Binder mutations against RNA polymerase II subunit RPB7

The target is DNA-directed RNA polymerase II subunit RPB7.

Target sequence: MFYHISLEQEILLHPRYFGPQLLETVKQKLYSEVEGTCTGKYGFVIAVTTIDQIGSGVIQPGQGFVVYPVKYKAIVFRPFKGEVLDAVVKQINKVGMFAEIGPLSCFISHHSIPADMQFCPNGNPPCYKSKDEDVVISGEDKIRLKIVGTRVDATGIFAIGTLMDDYLGLVSN

Starting minibinder: SRRRERERAVAVLRRIVAAIRSGQGEAAARELRRILESEELFDFLDNLARAFGFPENDVTRGYLRDFLKFLLRIAEAQQ

Structure prediction before any mutation:
């Protein structure tokens, strides 16, 4: 779930920031541009740990800015298929559940919820209940899910999960 | 004061990450061990969650603790 990976980023720098602190300015701009972002390929970038290379600046036609290719390493938070992860339920409806795995979103289709659990729209709030009513899953509950896939959207990576296993579902405490 | 607590937590994390970036892994590791063993750990994690705009819940707190442990392993590997 946490991974230390090598990444690349192009850093654009306006000439007004040129000076004896140029390299430090490029580094600070890298941190501000990549930390806290989510990409479909690498997941959520939490912290840059090293700058491996700052390449030669390439002057852009029109003199607007210079482009610096930067190679770096960062810690990322990224779900992989087969991982068992805890999440907080945020939205429940007839088609399934939306949950948050920390900063990342996950969808659990109703087809991936145990068959003895039924959607109860008239619950207060809406919920999924087991047949014997021993287990109730509603908004803000903690669940344990398994990642069955990931999807890329416009803002980054989106997880697909299942509760279909004996060790999955509602987590007490 | 809630804003100041968030700013303090972020400043501590930034100092740790800066130490790692400069190859001072043992200094970073020492600070991380102190935080992970502190009675104020949960307050620190909650302030990080607030600073990053993450949900404030037990699941996020657990992941941020695991992040600090992962960062500690990286710091220790620099030695």
């Amino acid at each position: 779930m946490f991974y230390h990976i090598s990444l690349e980023q192009e850093i654009l720098l306006h000439p007004r920031y040129f000076g004896p602190q140029l390299l430090e300015t490029v580094k600070q701009k890298l941190y501000s541009e990549v930390e806290g972002t989510c990409t479909g390929k690498y997941g959520f970038v939490i912290a840059v740990t090293t700058i491996d290379q700052i390449g030669s600046g390439v002057i852009q036609p029109g003199q607007g800015f210079v482009v610096y290719p930067v190679k770096y390493k960062a810690i990322v938070f990224r779900p992989f298929k087969g991982e068992v992860l805890d999440a907080v339920v945020k939205q429940i409806n007839k088609v399934g559940m939306f949950a948050e795995i920390g900063p990342l979103s996950c969808f659990i289709s109703h087809h991936s919820i145990p068959a003895d659990m039924q959607f109860c729209p008239n619950g207060n709030p809406p919920c999924y209940k087991s047949k014997d009513e021993d287990v109730v899953i509603s908004g803000e509950d903690k669940i344990r899910l398994k990642i069955v896939g990931t999807r890329v959207d416009a803002t980054g990576i989106f997880a697909i999960g299942t509760l279909m296993d004996d060790y999955l579902g509602l987590v007490s405490n | 004061s809630r804003r100041r607590e968030r700013e303090r937590a972020v400043a501590v994390l930034r100092r740790i990450v800066a130490a790692i970036r400069s190859g001072q892994g043992e200094a970073a590791a020492r600070e991380l061990r102190r935080i992970l063993e502190s009675e104020e750990l949960f307050d620190f994690l909650d302030n990080l969650a607030r600073a990053f705009g993450f949900p404030e819940n037990d699941v996020t707190r657990g992941y941020l603790r695991d992040f600090l442990k992962f960062l500690l392993r990286i710091a220790e590997a620099q030695q």

All structures and outcomes described here are model predictions, and none is an experimental measurement.

1. p.Arg21Gln/p.Phe54Val ranks far below the starting design, which remains the working design. The binder's Arg21, in helix 1, lies against target Tyr31 and Thr49, forms a salt bridge with Glu35 and hydrogen-bonds to the Val48 backbone. Its loop residue Phe54 rests on target Phe44 and Pro103. The mutant cannot be placed reliably. Losing either the positive charge or the aromatic ring could be responsible.

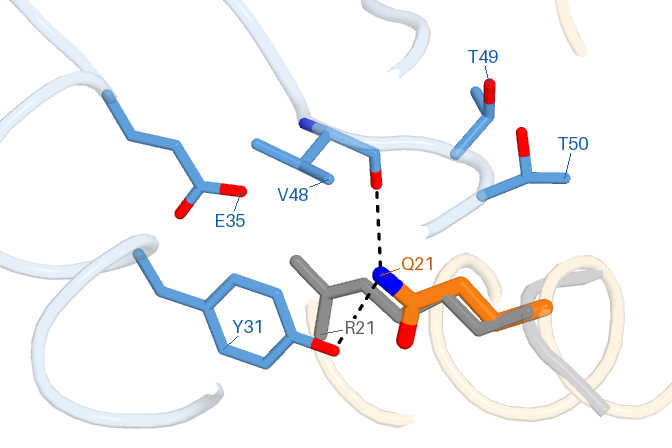
Close-up of p.Arg21Gln, with the old side chain in gray, the new one in orange, and target Tyr31, Glu35, Val48, Thr49 and Thr50 in blue. In every panel, a dashed line is a polar contact in that particular model; the text goes by what most predictions agree on, which may be fewer bonds.

2. p.Phe70His underperforms the working design in silico and is dropped. In binder helix 4, Phe70 covers the target's strand residues Phe2, Tyr3, His4 and Ile75, whereas histidine only grazes Ile75. Binder Tyr63 picks up target Leu85, while Arg21 leaves Thr49. The smaller, more polar ring probably makes a poorer cover for this patch.

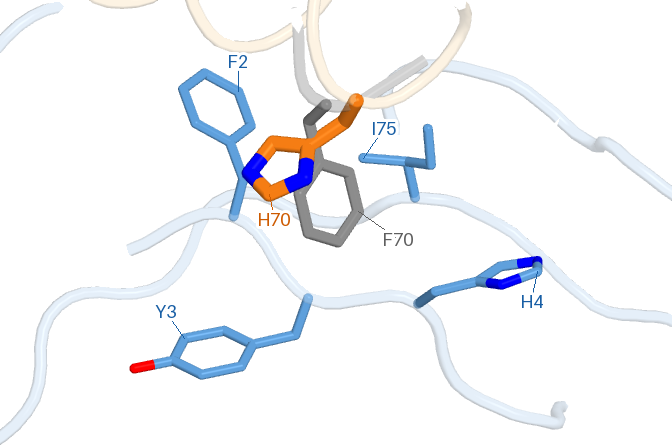
p.Phe70His shown with target Phe2, Tyr3, His4 and Ile75.

3. p.Phe54Val/p.Phe70Lys ranks lower than the working design. Binder Val54 keeps target Pro103 but does not reach Phe44. Lys70 lies along target Phe2 and Ile75 but gives up Tyr3 and His4, and binder Arg21 again loses Thr49. A lysine's methylene chain can supply some nonpolar surface, though not the broad face of a ring. Both positions lose packing, so the cost cannot be assigned to just one.

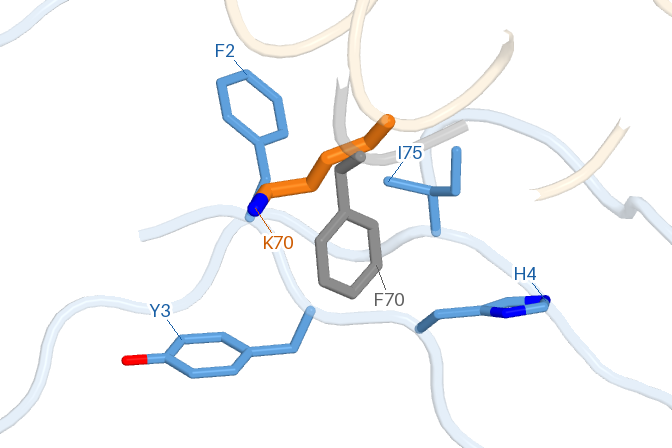
p.Phe70Lys beside target Phe2, Tyr3, His4 and Ile75.

4. p.Phe67His/p.Ile74Val is far inferior by the score. Both positions are in binder helix 4, where Phe67 sits against target Phe2, Ile46, Ala47 and Ile75, and Ile74 meets His4 and Ile75. The model finds no dependable binding mode for the mutant. A polar ring in such hydrophobic surroundings is a plausible cause, but shortening residue 74 may matter too.

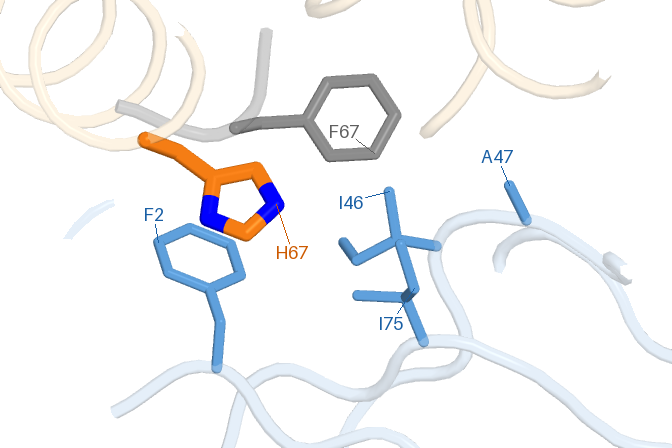
p.Phe67His among target Phe2, Ile46, Ala47 and Ile75.

5. p.Tyr63Gly/p.Asp66Tyr underperforms by a wide margin. Binder Tyr63, in helix 4, contacts target Met1, Phe77, Ile101 and Gly102 and hydrogen-bonds to the Asp86 backbone. Asp66, a turn along, touches target Phe2. With no trustworthy complex to inspect, the cause is a matter of inference: glycine removes the whole side chain and tends to destabilize helices, and a tyrosine at 66 might also crowd the interface.

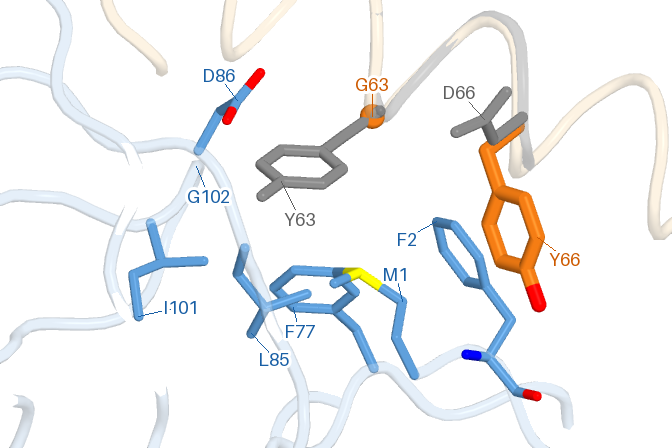
p.Tyr63Gly/p.Asp66Tyr laid onto the earlier design's pose, with target residues including Met1, Phe2, Phe77, Asp86 and Ile101.

6. p.Ile20Leu/p.Ile74Gln ranks below the working design. Binder Ile20, in helix 1, originally leans on target Thr49, and Ile74 on His4 and Ile75. Neither replacement keeps a consistent contact with the target. A new salt bridge from binder Arg14 to target Glu35 apparently fails to make up for the lost packing. Even leucine, an isomer of isoleucine, does not preserve the contact in this double mutant.

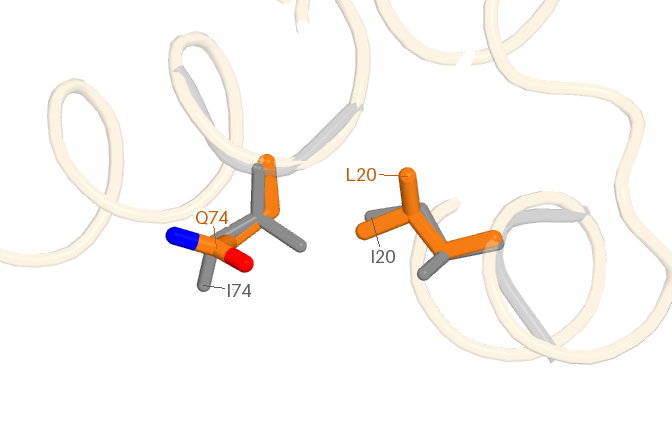
p.Ile20Leu/p.Ile74Gln with the old binder laid onto the new pose and no target residue close enough to draw.

7. p.Thr60Asn ranks much lower, and the working design stays as it is. Thr60, in binder helix 4, only brushes the target's loop residue Gly102, yet the asparagine mutant has an uncertain placement on the target. So slight an original contact does not explain an effect this large.

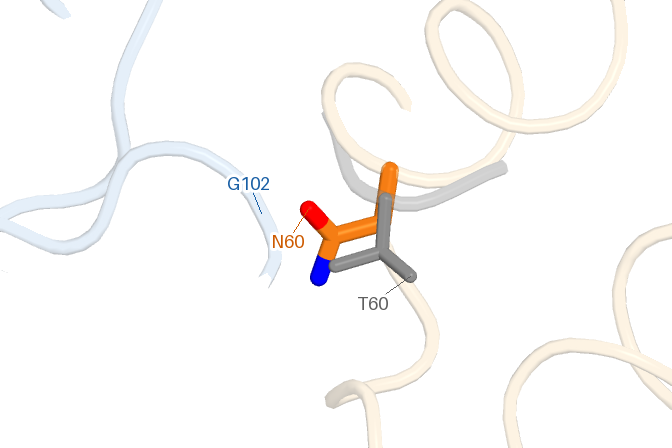
p.Thr60Asn next to target Gly102.

8. p.Leu71Arg is greatly inferior by the score. Binder Leu71 rests on target Ile75, as do its helix 4 neighbors Phe67, Phe70 and Ile74. With arginine there, no convincing complex emerges. The likely problem is a long, charged side chain entering a hydrophobic cluster, where it would be costly to strip of water.

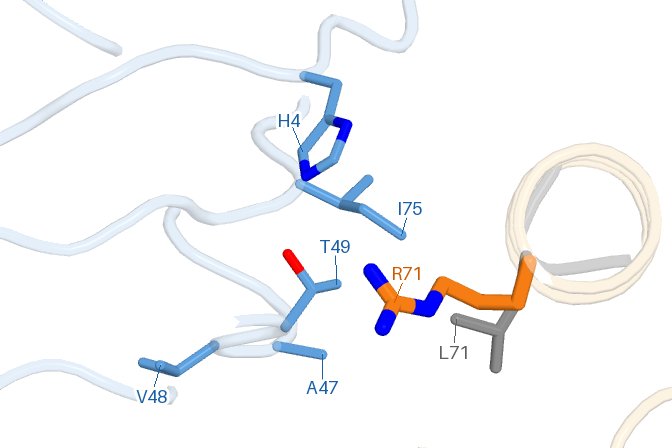
p.Leu71Arg laid onto the earlier design's pose, near target His4, Ala47, Val48, Thr49 and Ile75.

9. p.Val59Thr/p.Phe70Glu heavily underperforms in silico. Binder Val59, early in helix 4, nestles against target Asp86, Ala87, Val88 and Lys142. Threonine has a similar shape but trades a methyl for a hydroxyl, while glutamate puts a negative charge where the Phe70 ring covered target Phe2 and Ile75. The model cannot settle on an arrangement, and either increase in polarity could contribute.

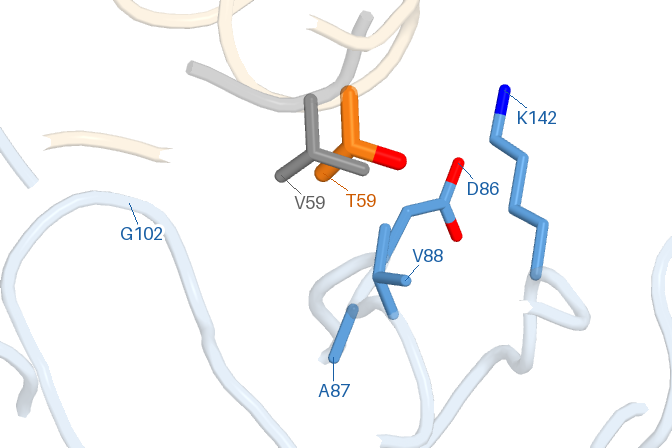
p.Val59Thr with target Asp86, Ala87, Val88, Gly102 and Lys142.

10. p.Phe70Trp ranks far lower than the working design. Tryptophan keeps binder position 70 aromatic, but the fit against target Phe2, Tyr3, His4 and Ile75 gives way to an unreliable prediction. The larger indole may not suit the available space. Taken with the histidine result, this suggests that ring size and polarity both matter here.

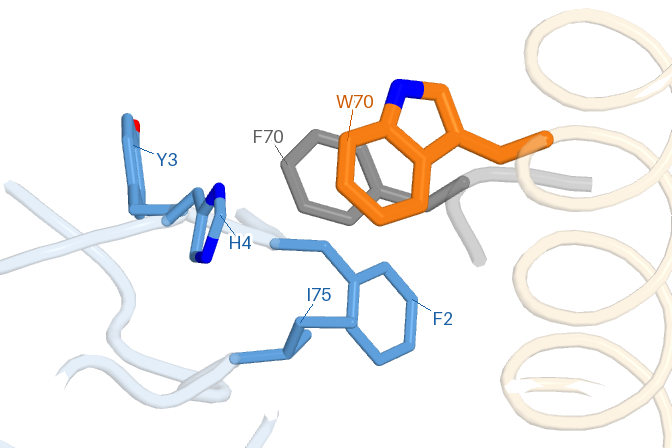
p.Phe70Trp alongside target Phe2, Tyr3, His4 and Ile75.

11. p.Phe70Tyr is inferior by the score, so phenylalanine stays. Tyrosine retains the contacts with target Phe2, Tyr3, His4 and Ile75. Elsewhere, binder Phe54 gains target Ile46 and binder Pro55 gains Gly102. These contacts do not account for the drop. One possibility is that the added hydroxyl loses water without finding a hydrogen-bond partner.

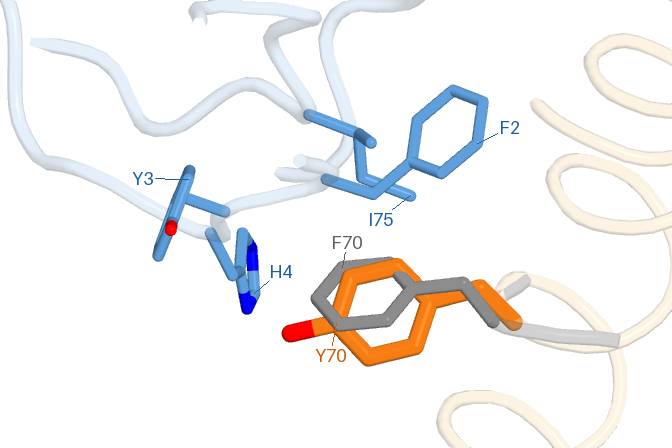
p.Phe70Tyr against target Phe2, Tyr3, His4 and Ile75.

12. p.Tyr63Gln underperforms severely. Glutamine can form hydrogen bonds, but it lacks the ring that binder Tyr63 lays against target Met1, Phe77, Ile101 and Gly102, and the mutant has no well-defined position on the target. Since nothing else changes, the side chain at 63 clearly matters to the prediction, probably through its nonpolar bulk.

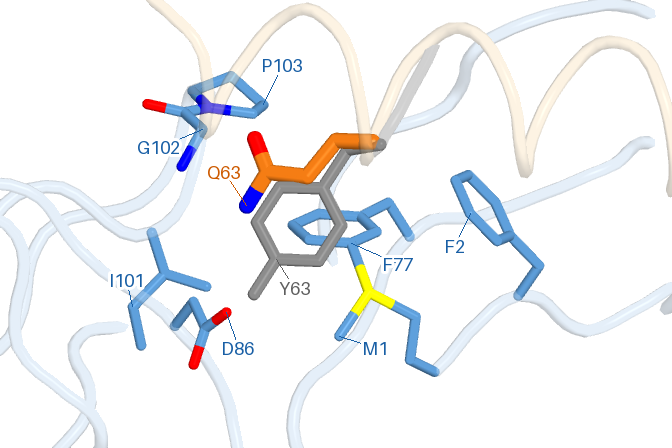
p.Tyr63Gln laid onto the earlier design's pose, with target residues including Met1, Phe77, Asp86, Ile101 and Gly102.

13. p.Arg21Val/p.Tyr63Trp ranks lower, leaving the starting sequence as the working design. Binder Val21 keeps target Thr49 but forfeits Tyr31, the Glu35 salt bridge and the Val48 hydrogen bond. Trp63 holds target Phe77 and Gly102 and adds Phe2, Ile46 and Pro103, while losing Met1, Ile101 and the bond to Asp86. Binder Phe54 and Asn57 also part from target Phe44 and Val88, respectively. A large ring can evidently be modelled at 63, but its effect is entangled with the loss of the arginine.

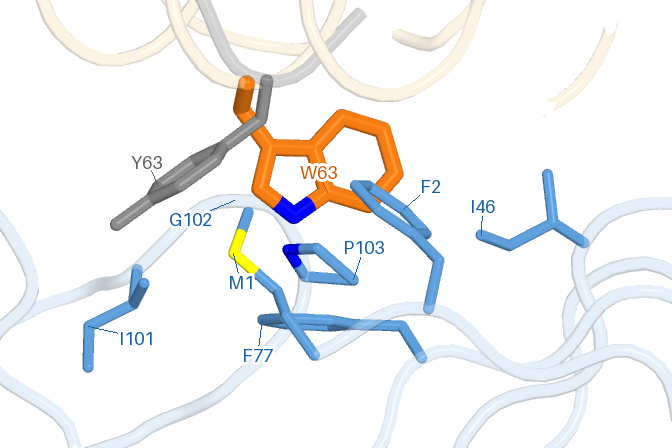
p.Tyr63Trp among target Met1, Phe2, Ile46, Phe77, Ile101, Gly102 and Pro103.

14. p.Val10Ala outperforms the working design in silico and replaces it. Position 10 is in binder helix 1, and neither valine nor alanine makes a lasting contact with the target, so the interface offers no direct explanation. Alanine favors helices more than the beta-branched valine does, which may help the binder hold its shape.

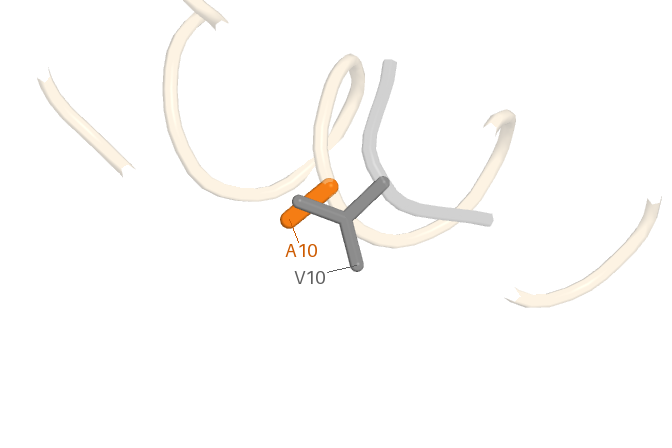
p.Val10Ala, with no target residue close enough to draw.

15. p.Val17Leu/p.Thr60Asn, added on top of Ala10, ranks higher and becomes the working design. In binder helix 1, Val17 only skims target Ala47 and Val48, whereas the longer leucine settles against Ala47. Asn60, like threonine, makes just a glancing contact with target Gly102. Binder Phe54 loses target Phe44, and binder Asn57 loses Val88. Leucine's reach is a plausible benefit, but it is not tested alone. The same Asn60 ranks much lower in design 7, so its effect seems to depend on the surrounding sequence.

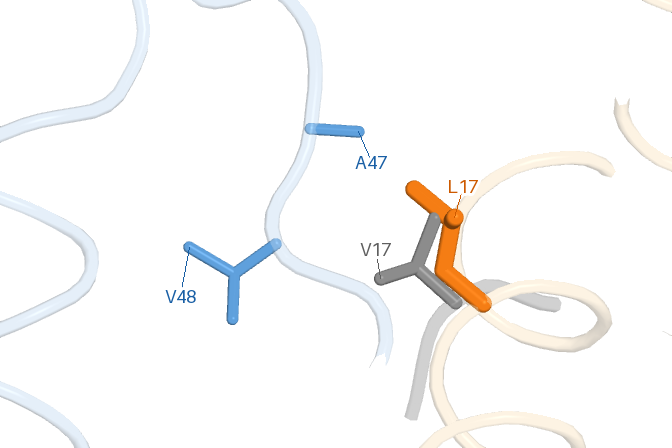
p.Val17Leu next to target Ala47 and Val48.

16. p.Phe67Trp ranks far beneath the new working design and is discarded. At this stage binder Phe67 sits against target Phe2, Ile46 and Ile75, and tryptophan leaves the model unsure where the binder belongs. The indole is probably too bulky for a site that accommodates a phenyl ring.

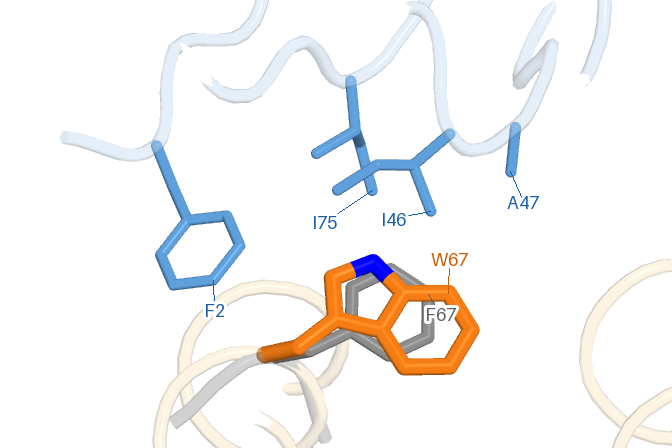
p.Phe67Trp with target Phe2, Ile46, Ala47 and Ile75.

17. p.Arg21His/p.Phe70Arg is far inferior by the score. Binder His21 touches target His4, Thr49 and Thr50 and hydrogen-bonds to the first two, but the arginine's links to Tyr31, Glu35 and Val48 are gone. Arg70 hardly reaches target Phe2. Binder Phe52 gains target Ile46, Phe54 gains Ile46 and Phe77, and Tyr63 loses Gly102. The binder seems to have shifted, and its new contacts apparently cannot replace the salt bridge and the aromatic packing.

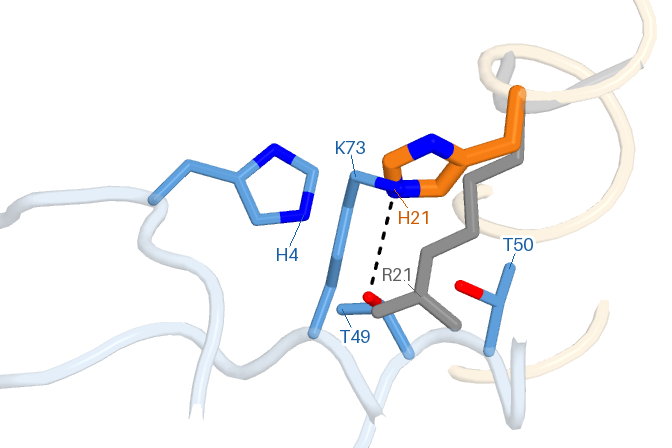
p.Arg21His with the old binder laid onto the new pose, near target His4, Thr49, Thr50 and Lys73.

18. p.Tyr63Phe outperforms the working design by a large margin and is kept. Removing the hydroxyl costs the hydrogen bond to the target's Asp86 backbone, and the Met1 contact goes too. The ring stays on target Phe77, Ile101 and Gly102 and adds Phe2 and Pro103. Binder Phe52 now meets target Ile46, Phe54 reaches Gly102, and Asn57 regains Val88. Without a hydroxyl to satisfy, the ring can presumably seat better in this largely nonpolar site. Together with the glutamine result, this suggests that the ring matters more than hydrogen bonding at 63.

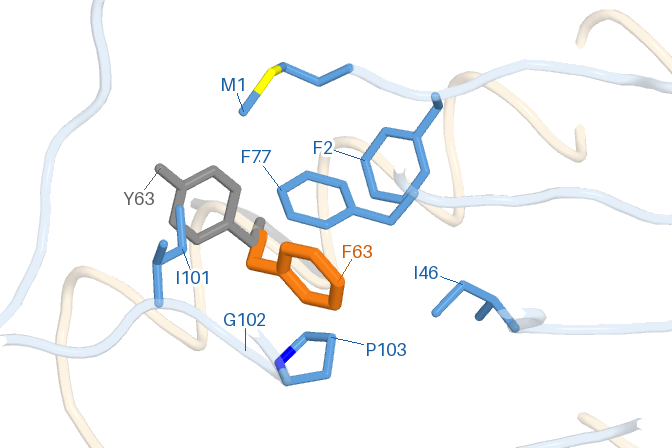
p.Tyr63Phe among target Met1, Phe2, Ile46, Phe77, Ile101, Gly102 and Pro103.

The best design overall is design 18, which carries p.Val10Ala/p.Val17Leu/p.Thr60Asn/p.Tyr63Phe. It ranks far higher than the start, and its interface is predicted with confidence. In this complex, binder Asn60 hydrogen-bonds to the target's Gly102 backbone, and binder Asp58 forms a salt bridge with target Lys142.

Final sequence: SRRRERERAAAVLRRILAAIRSGQGEAAARELRRILESEELFDFLDNLARAFGFPENDVNRGFLRDFLKFLLRIAEAQQ

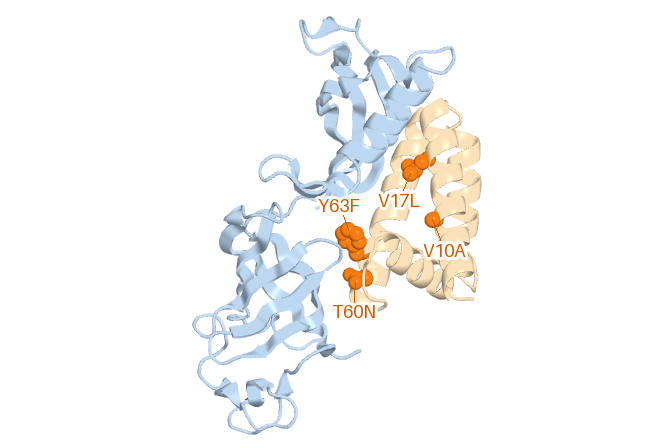
The whole final complex, with the target in pale blue, the binder in pale orange and the side chains that differ from the start as orange spheres.

Against RPB7, the predictions favor a hydrophobic face on binder helix 4, built around phenylalanines at 63, 67 and 70. These rings cover a target surface that includes Phe2, Ile46, Ile75, Phe77 and Ile101. Phenylalanine is superior to tyrosine at both 63 and 70, even though tyrosine offers a hydrogen bond at 63. Aliphatic side chains complete the face, with Val59 against target Ala87 and Val88, and Leu71 and Ile74 against target Ile75. Only position 71 among these is tested alone.

On helix 1, the predictions favor keeping Arg21 for its salt bridge to target Glu35 and its hydrogen bond to the Val48 backbone, flanked by Ile20 on target Thr49 and Leu17 on Ala47. Phe54 adds nonpolar contact with the target's Gly102 and Pro103 loop. Evidence for these positions comes from paired mutations, so it is less direct. Away from the interface, alanine is preferred to valine at 10.

The predictions argue against tryptophan at 67 or 70, glutamine at 63, arginine at 71, and polar or charged replacements for any of the three central rings. Asn60 calls for caution, since it is favored only in the company of Ala10 and Leu17.